# Mutating a minibinder against a LOB domain-containing protein

The target, a LOB domain-containing protein from Pentapetalae: MRTSCNGCRVLRKGCSDDCVIRPCLQWMKSSDAQANATVFLAKFYGRAGLLNLLNAGPDHLRPGIFLLLFCLVF

The starting binder, an 84-residue minibinder: DREREEIIESYARRLLEIFERFIERNPDILREFAENKESYEELVRKIMRRFEKRARSRLRYLLSSGGESSISSFLSFFRSIMLN

Predicted complex (target, then binder):
């Protein structure tokens, strides 16, 4: 049974096999980095906003969308 | 003043180097957005220009609001995300 990804953990949401956040975190090696990046984006876009933006794109583009959202928050 | 802009330029260069290295090490993340090598290179150039503009604005804000210690904390945060 897989545990919640670090993004869902810090957002306090359920994490299923269809999680849109988990694939976005894989380019970050550290669990702390994954959690901190998620919190950073959620502070700017809100939990719902972040999820809506990630869901707007197809699954294979979501890691890139996450990265680009991170760049735009600056 | 000149000193403040030199500080911002120095830190901006460091942020750009970190991001550029990340892109070099992880080409697949953005490759899916482009149809070919030429489109990918143009995409990366556009992202780097946007990133630089945003980074300079953020550094100006941090310097004004919390001085170099705020910039140092932000650089440490950014490095931990991109290189870890």
């Amino acid at each position: 049974m897989r545990t919640s990804c670090n993004g869902c953990r810090v957002l306090r949401k359920g994490c299923s096999d269809d999680c849109v956040i988990r694939p976005c975190l894989q380019w970050m090696k550290s669990s702390d980095a994954q959690a901190n990046a998620t919190v950073f984006l959620a502070k700017f876009y809100g939990r719902a906003g972040l999820l809506n933006l990630l869901n707007a794109g197809p699954d294979h583009l979501r890691p890139g969308i996450f990265l680009l959202l991170f760049c735009l928050v600056f | 003043d000149r000193e403040r802009e030199e500080i911002i330029e120095s830190y901006a260069r460091r942020l750009l180097e970190i991001f550029e290295r990340f892109i070099e090490r992880n080409p697949d993340i953005l490759r899916e957005f482009a149809e070919n090598k030429e489109s990918y290179e143009e995409l990366v150039r556009k992202i780097m220009r946007r990133f630089e503009k945003r980074a300079r604005s953020r550094l100006r804000y941090l310097l004004s609001s919390g001085g170099e210690s705020s910039i140092s904390s932000f650089l440490s945060f950014f490095r931990s995300i991109m290189l870890n």

The target site is largely hydrophobic. It includes helical residues Ala33, Asn36, Ala37, Phe40 and much of the stretch from His60 to Leu72, plus loop residues Trp27 to Lys29 and Phe74. All structures and outcomes here are computer predictions, with no binding measured.

Each design mutates the parent, the best binder so far. Numbered helices belong to the binder.

## Phe22Tyr/Ile81Lys

Problem: Phe22 (helix 1) touches target Trp27 and Leu67; Ile81 (helix 4) nestles among target Trp27, Met28, Ala33, Asn36, Ala37 and Phe70. Should Phe22Tyr/Ile81Lys bind worse than the parent?

Solution: Yes, it is predicted to bind far worse, with no reliable placement. Burying a hydroxyl or a charge is probably costly, though either mutation could be responsible.

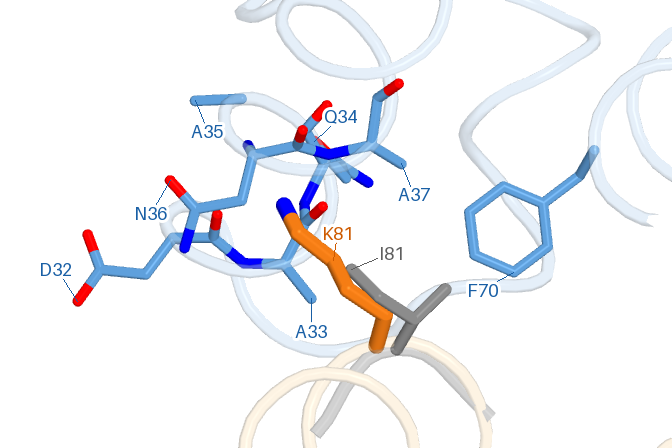
Ile81Lys overlaid on the parent's pose, with the old side chain gray, the new one orange, and target residues including Ala33, Asn36 and Phe70 blue. These views use one predicted model apiece and draw its polar contacts as dashes; only those that persist from model to model count as bonds in the text.

## Arg50Leu

Problem: Arg50 (helix 3) rests against target Leu72. Is Arg50Leu harmful or helpful?

Solution: Helpful, the prediction says, and this becomes the parent. Leucine keeps the contact, probably suiting a nonpolar neighbor better than charged arginine does.

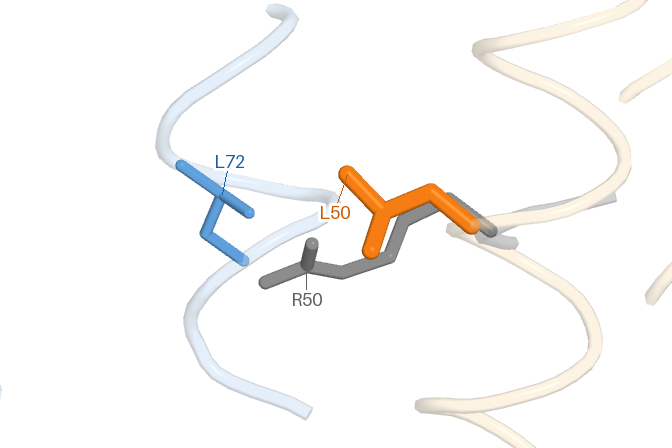
Arg50Leu beside target Leu72.

## Glu32Asp

Problem: Glu32 (helix 2) touches target His60. Does Glu32Asp disrupt association?

Solution: No, predicted association improves, and the mutation is kept. The shorter acid still meets His60 and may let the helix settle closer. Binder Leu30 gains target Gly64, while binder Leu50 loses target Leu72.

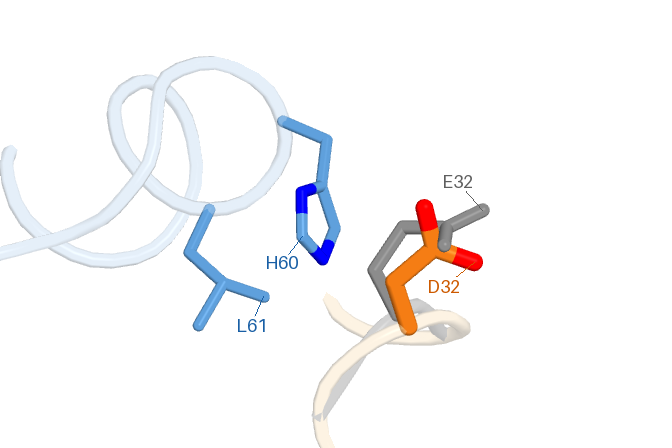
Glu32Asp with target His60 and Leu61.

## Arg58Tyr/Asn84Gln

Problem: Arg58 (helix 3) contacts target Phe74, and terminal Asn84 grazes target Met28, Lys29, Ser30 and Ala33. Does Arg58Tyr/Asn84Gln sacrifice binding strength?

Solution: No, computed strength improves, and both carry forward. Tyr58 meets target Phe74, while Gln84 brushes only Lys29. Binder Leu50 regains target Leu72; binder Ala55 and Phe78 lose target Phe74. Aromatic pairing may help, but neither mutation is tested alone.

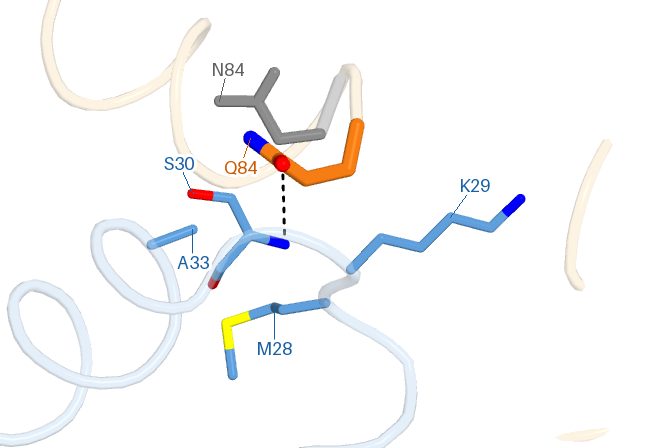
Asn84Gln near target Met28, Lys29, Ser30 and Ala33.

## Phe77His

Problem: Phe77 (helix 4) lies against target Asn36, Phe40 and Phe70. Is Phe77His a gain-of-affinity mutation?

Solution: No, predicted affinity falls sharply, and the pose becomes uncertain. Histidine is probably too small and polar for these aromatic neighbors.

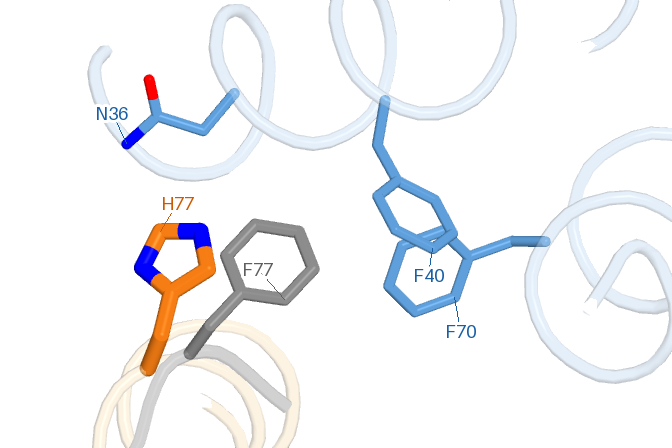
Phe77His overlaid on the parent's pose, with target Asn36, Phe40 and Phe70.

## Phe33Ala/Ile81Arg

Problem: Phe33 (helix 2) covers target Leu61, Gly64, Ile65 and Leu68; Ile81 fills the pocket beside target Ala37. Would Phe33Ala/Ile81Arg bind less well than the parent?

Solution: Yes, far less well in the model, which finds no convincing complex. Alanine presumably leaves a cavity, and arginine brings bulk and charge to a tight pocket; their effects cannot be separated.

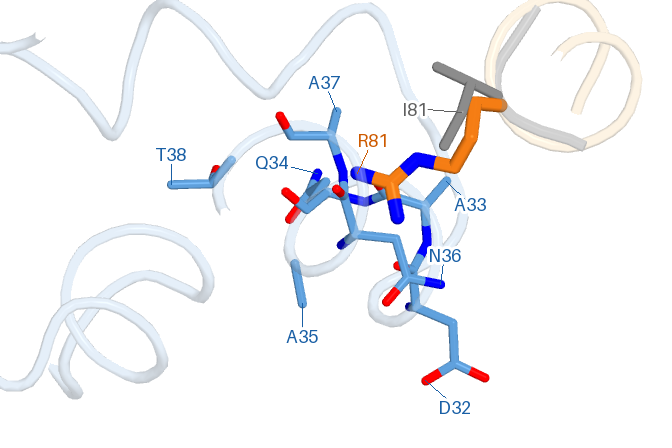
Ile81Arg overlaid on the parent's pose, near target Ala33, Asn36 and Ala37.

## Phe33Trp/Ile81Ala

Problem: Again Phe33 covers the patch around target Gly64, and Ile81 sits beside target Ala37. Does Phe33Trp/Ile81Ala help or harm the complex?

Solution: It is predicted to do great harm, leaving no dependable pose. Tryptophan may crowd its patch, and alanine may underfill its pocket.

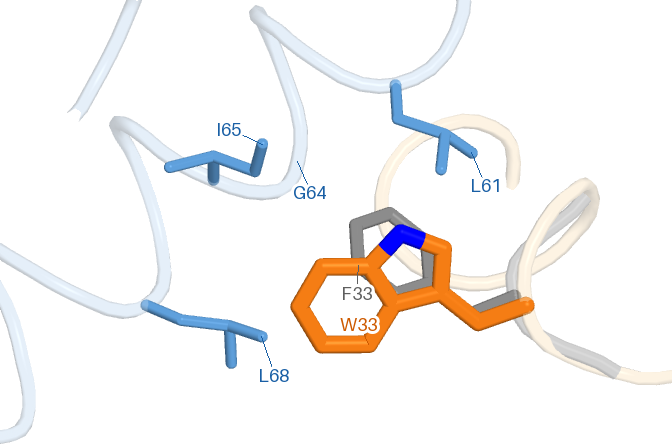
Phe33Trp overlaid on the parent's pose, with target Leu61, Gly64, Ile65 and Leu68.

## Phe19Ile

Problem: Phe19 (helix 1) leans on target Cys71. Does Phe19Ile disrupt association?

Solution: Yes, modelled association is severely disrupted, and placement is uncertain. Isoleucine is hydrophobic too, so the ring's reach or flat shape probably matters.

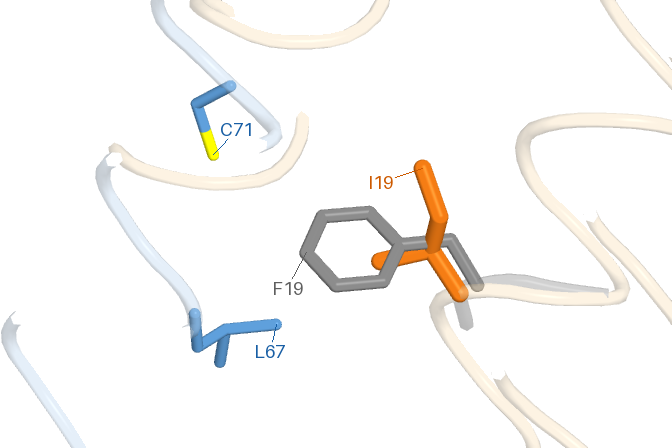
Phe19Ile near target Leu67 and Cys71.

## Ile29Val

Problem: Ile29 (helix 2) touches target Trp27 and Leu67. Does Ile29Val cost binding strength?

Solution: No, predicted strength is about the same, and the parent stays. Valine holds both contacts, so the extra carbon seems dispensable.

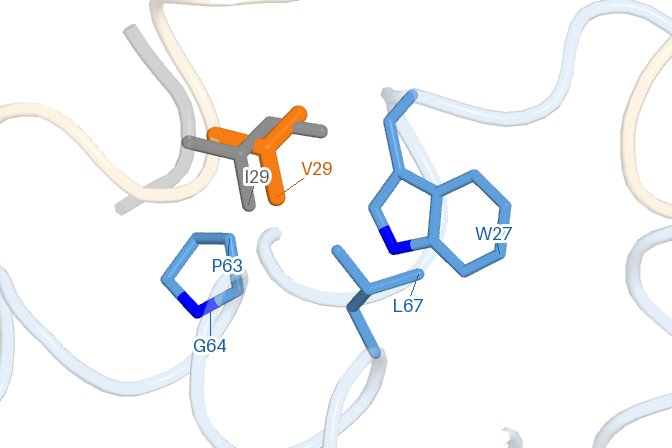
Ile29Val with target Trp27, Pro63, Gly64 and Leu67.

## Phe51Tyr/Arg54Lys

Problem: On helix 3, Phe51 contacts target Cys71 and Phe74; Arg54 touches target Leu72 and hydrogen-bonds to the backbone there and at Phe74. Does Phe51Tyr/Arg54Lys raise affinity?

Solution: No, expected affinity barely changes, so neither is adopted. Tyr51 keeps the ring's contacts and adds target Leu72. Lys54 touches target Leu72 and Phe74, hydrogen-bonding only to the latter's backbone. Retaining a ring and a positive hydrogen-bond donor may suffice.

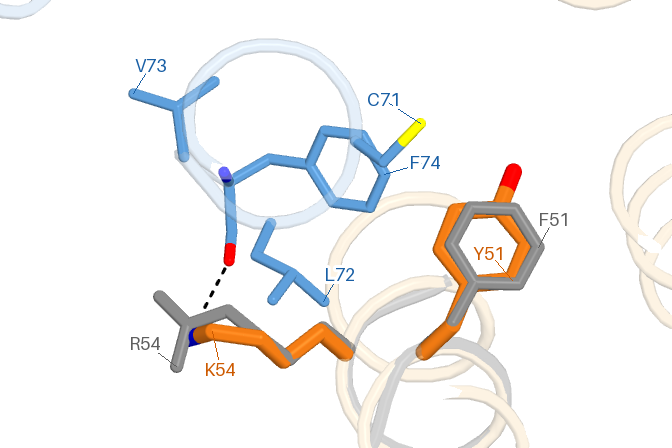
Phe51Tyr/Arg54Lys beside target Cys71 through Phe74.

## Arg54Val/Phe77His

Problem: Arg54 hydrogen-bonds to the target's backbone, and Phe77 meets target Asn36, Phe40 and Phe70. Should Arg54Val/Phe77His bind worse than the parent?

Solution: Yes, predicted binding is much worse, without a trustworthy pose. Valine's side chain cannot hydrogen-bond, but Phe77His alone has a similar effect, so valine's cost is unknown.

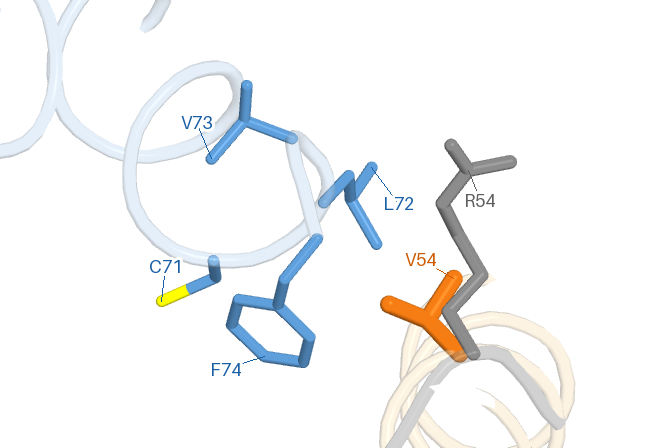
Arg54Val overlaid on the parent's pose, beside target Cys71 through Phe74.

## Ile23Leu/Ile71Val

Problem: Ile23 (helix 1) just brushes target Leu67, and Ile71 (helix 4) has no lasting target contact. Is Ile23Leu/Ile71Val harmful or helpful?

Solution: Helpful by prediction, and both enter the parent. Leu23 still only brushes Leu67, and Val71 still lacks a steady partner, so the contacts do not explain the gain.

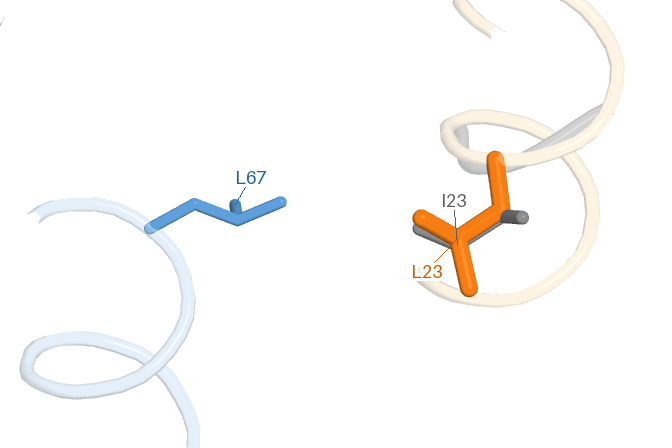
Ile23Leu near target Leu67.

## Phe33Trp/Phe74Trp

Problem: Phe33 covers target Leu61, Gly64, Ile65 and Leu68; the binder's Phe74 (helix 4) meets target Phe40 and Phe74. Does Phe33Trp/Phe74Trp disrupt association?

Solution: Yes, predicted association weakens. Both tryptophans keep those partners, but binder Phe19 loses target Leu67, and binder Phe51 trades target Phe74 for Leu72. Added bulk may shift the fit. Since Trp33 permits a pose here, Ile81Ala looks the likelier culprit in the earlier pair, though the parents differ.

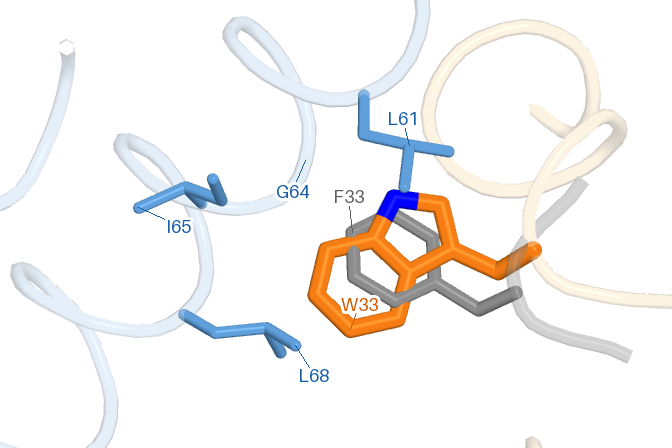
Phe33Trp against target Leu61, Gly64, Ile65 and Leu68.

## Phe19Tyr

Problem: Phe19 now contacts target Leu67 as well as Cys71. Does Phe19Tyr sacrifice binding strength?

Solution: Yes, computed strength drops steeply, and no clear pose emerges. A ring alone seems insufficient: this nonpolar spot may offer the hydroxyl neither room nor a partner.

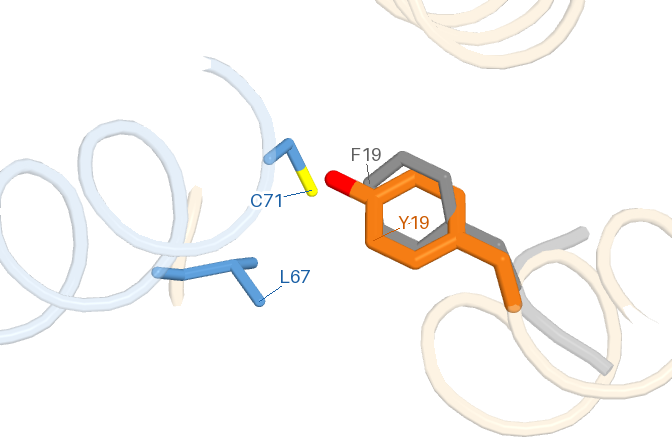
Phe19Tyr near target Leu67 and Cys71.

## Phe22Leu

Problem: Phe22 sits against target Trp27 and Leu67. Is Phe22Leu a gain-of-affinity mutation?

Solution: No, it reduces predicted affinity. Leucine retains both partners, but binder Ile81 loses target Trp27 and Met28. Phenylalanine's ring may hold Trp27 where it can also meet helix 4.

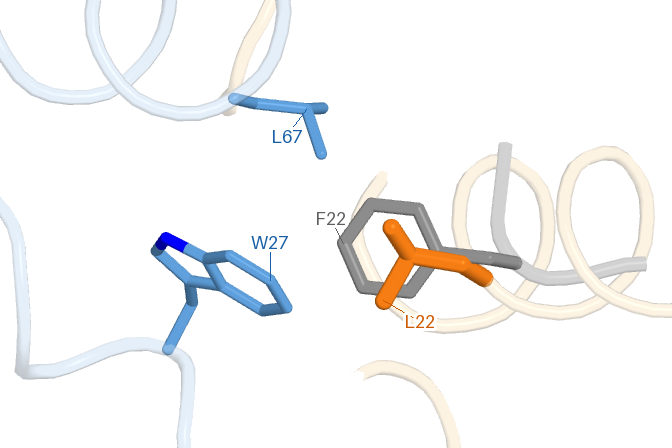
Phe22Leu with target Trp27 and Leu67.

## Ile47Glu/Ile81Val

Problem: Ile47 (helix 3) touches target Leu68, and Ile81 occupies the pocket between target Trp27, Ala37 and Phe70. Would Ile47Glu/Ile81Val bind less well than the parent?

Solution: Yes, it is expected to bind far less well, and its position is unresolved. A charge against leucine is a plausible cause, though valine may also leave a gap.

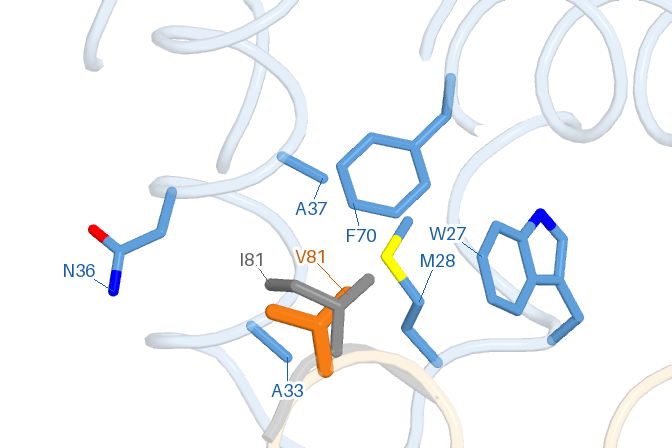
Ile81Val overlaid on the parent's pose, among target residues including Trp27, Ala37 and Phe70.

## Phe19Arg

Problem: Phe19 rests on target Leu67 and Cys71. Does Phe19Arg help or harm the complex?

Solution: The predicted harm is large, with no credible pose. Arginine has length but brings charge; together with isoleucine and tyrosine, it suggests a need for a flat, wholly nonpolar side chain.

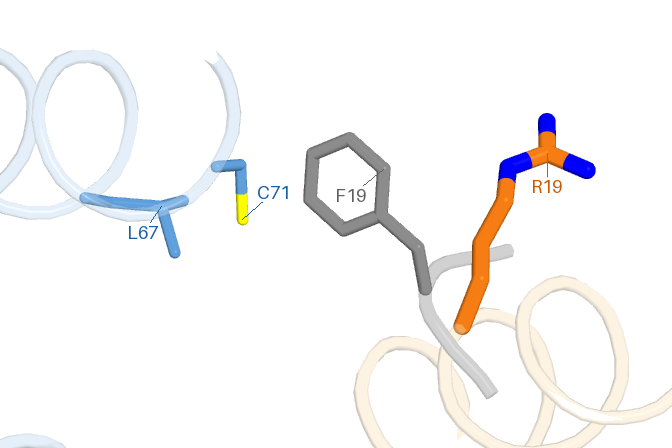
Phe19Arg near target Leu67 and Cys71.

## What the target wants from a binder

The best design carries Ile23Leu/Glu32Asp/Arg50Leu/Arg58Tyr/Ile71Val/Asn84Gln and is predicted to bind far better than the starting binder, with a confidently modelled interface.

Its sequence: DREREEIIESYARRLLEIFERFLERNPDILRDFAENKESYEELVRKIMRLFEKRARSYLRYLLSSGGESSVSSFLSFFRSIMLQ

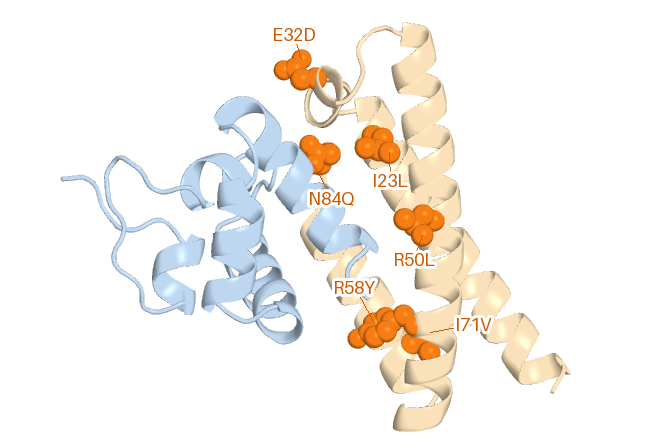
The final complex, with the target pale blue, the binder pale orange, and side chains that differ from the start as orange spheres.

The predictions favor a closely fitted hydrophobic center. Single mutations support phenylalanine at binder positions 19 (against target Leu67 and Cys71), 22 (against Trp27 and Leu67) and 77 (against Phe40 and Phe70). Binder Phe33, Ile47, Phe74 and Ile81 also appear worth keeping, although they change only in pairs. Binder Leu30, Phe78 and Met82 add nonpolar contacts but are untested.

The gains come around the edges: leucine at binder position 50 by target Leu72, aspartate at 32 by target His60, and the pairs Tyr58 with Gln84 and Leu23 with Val71. Valine at 29 is tolerated, as is tyrosine at 51 together with lysine at 54. The predictions disfavor charged or polar groups in the center, and also shrinking or enlarging its side chains.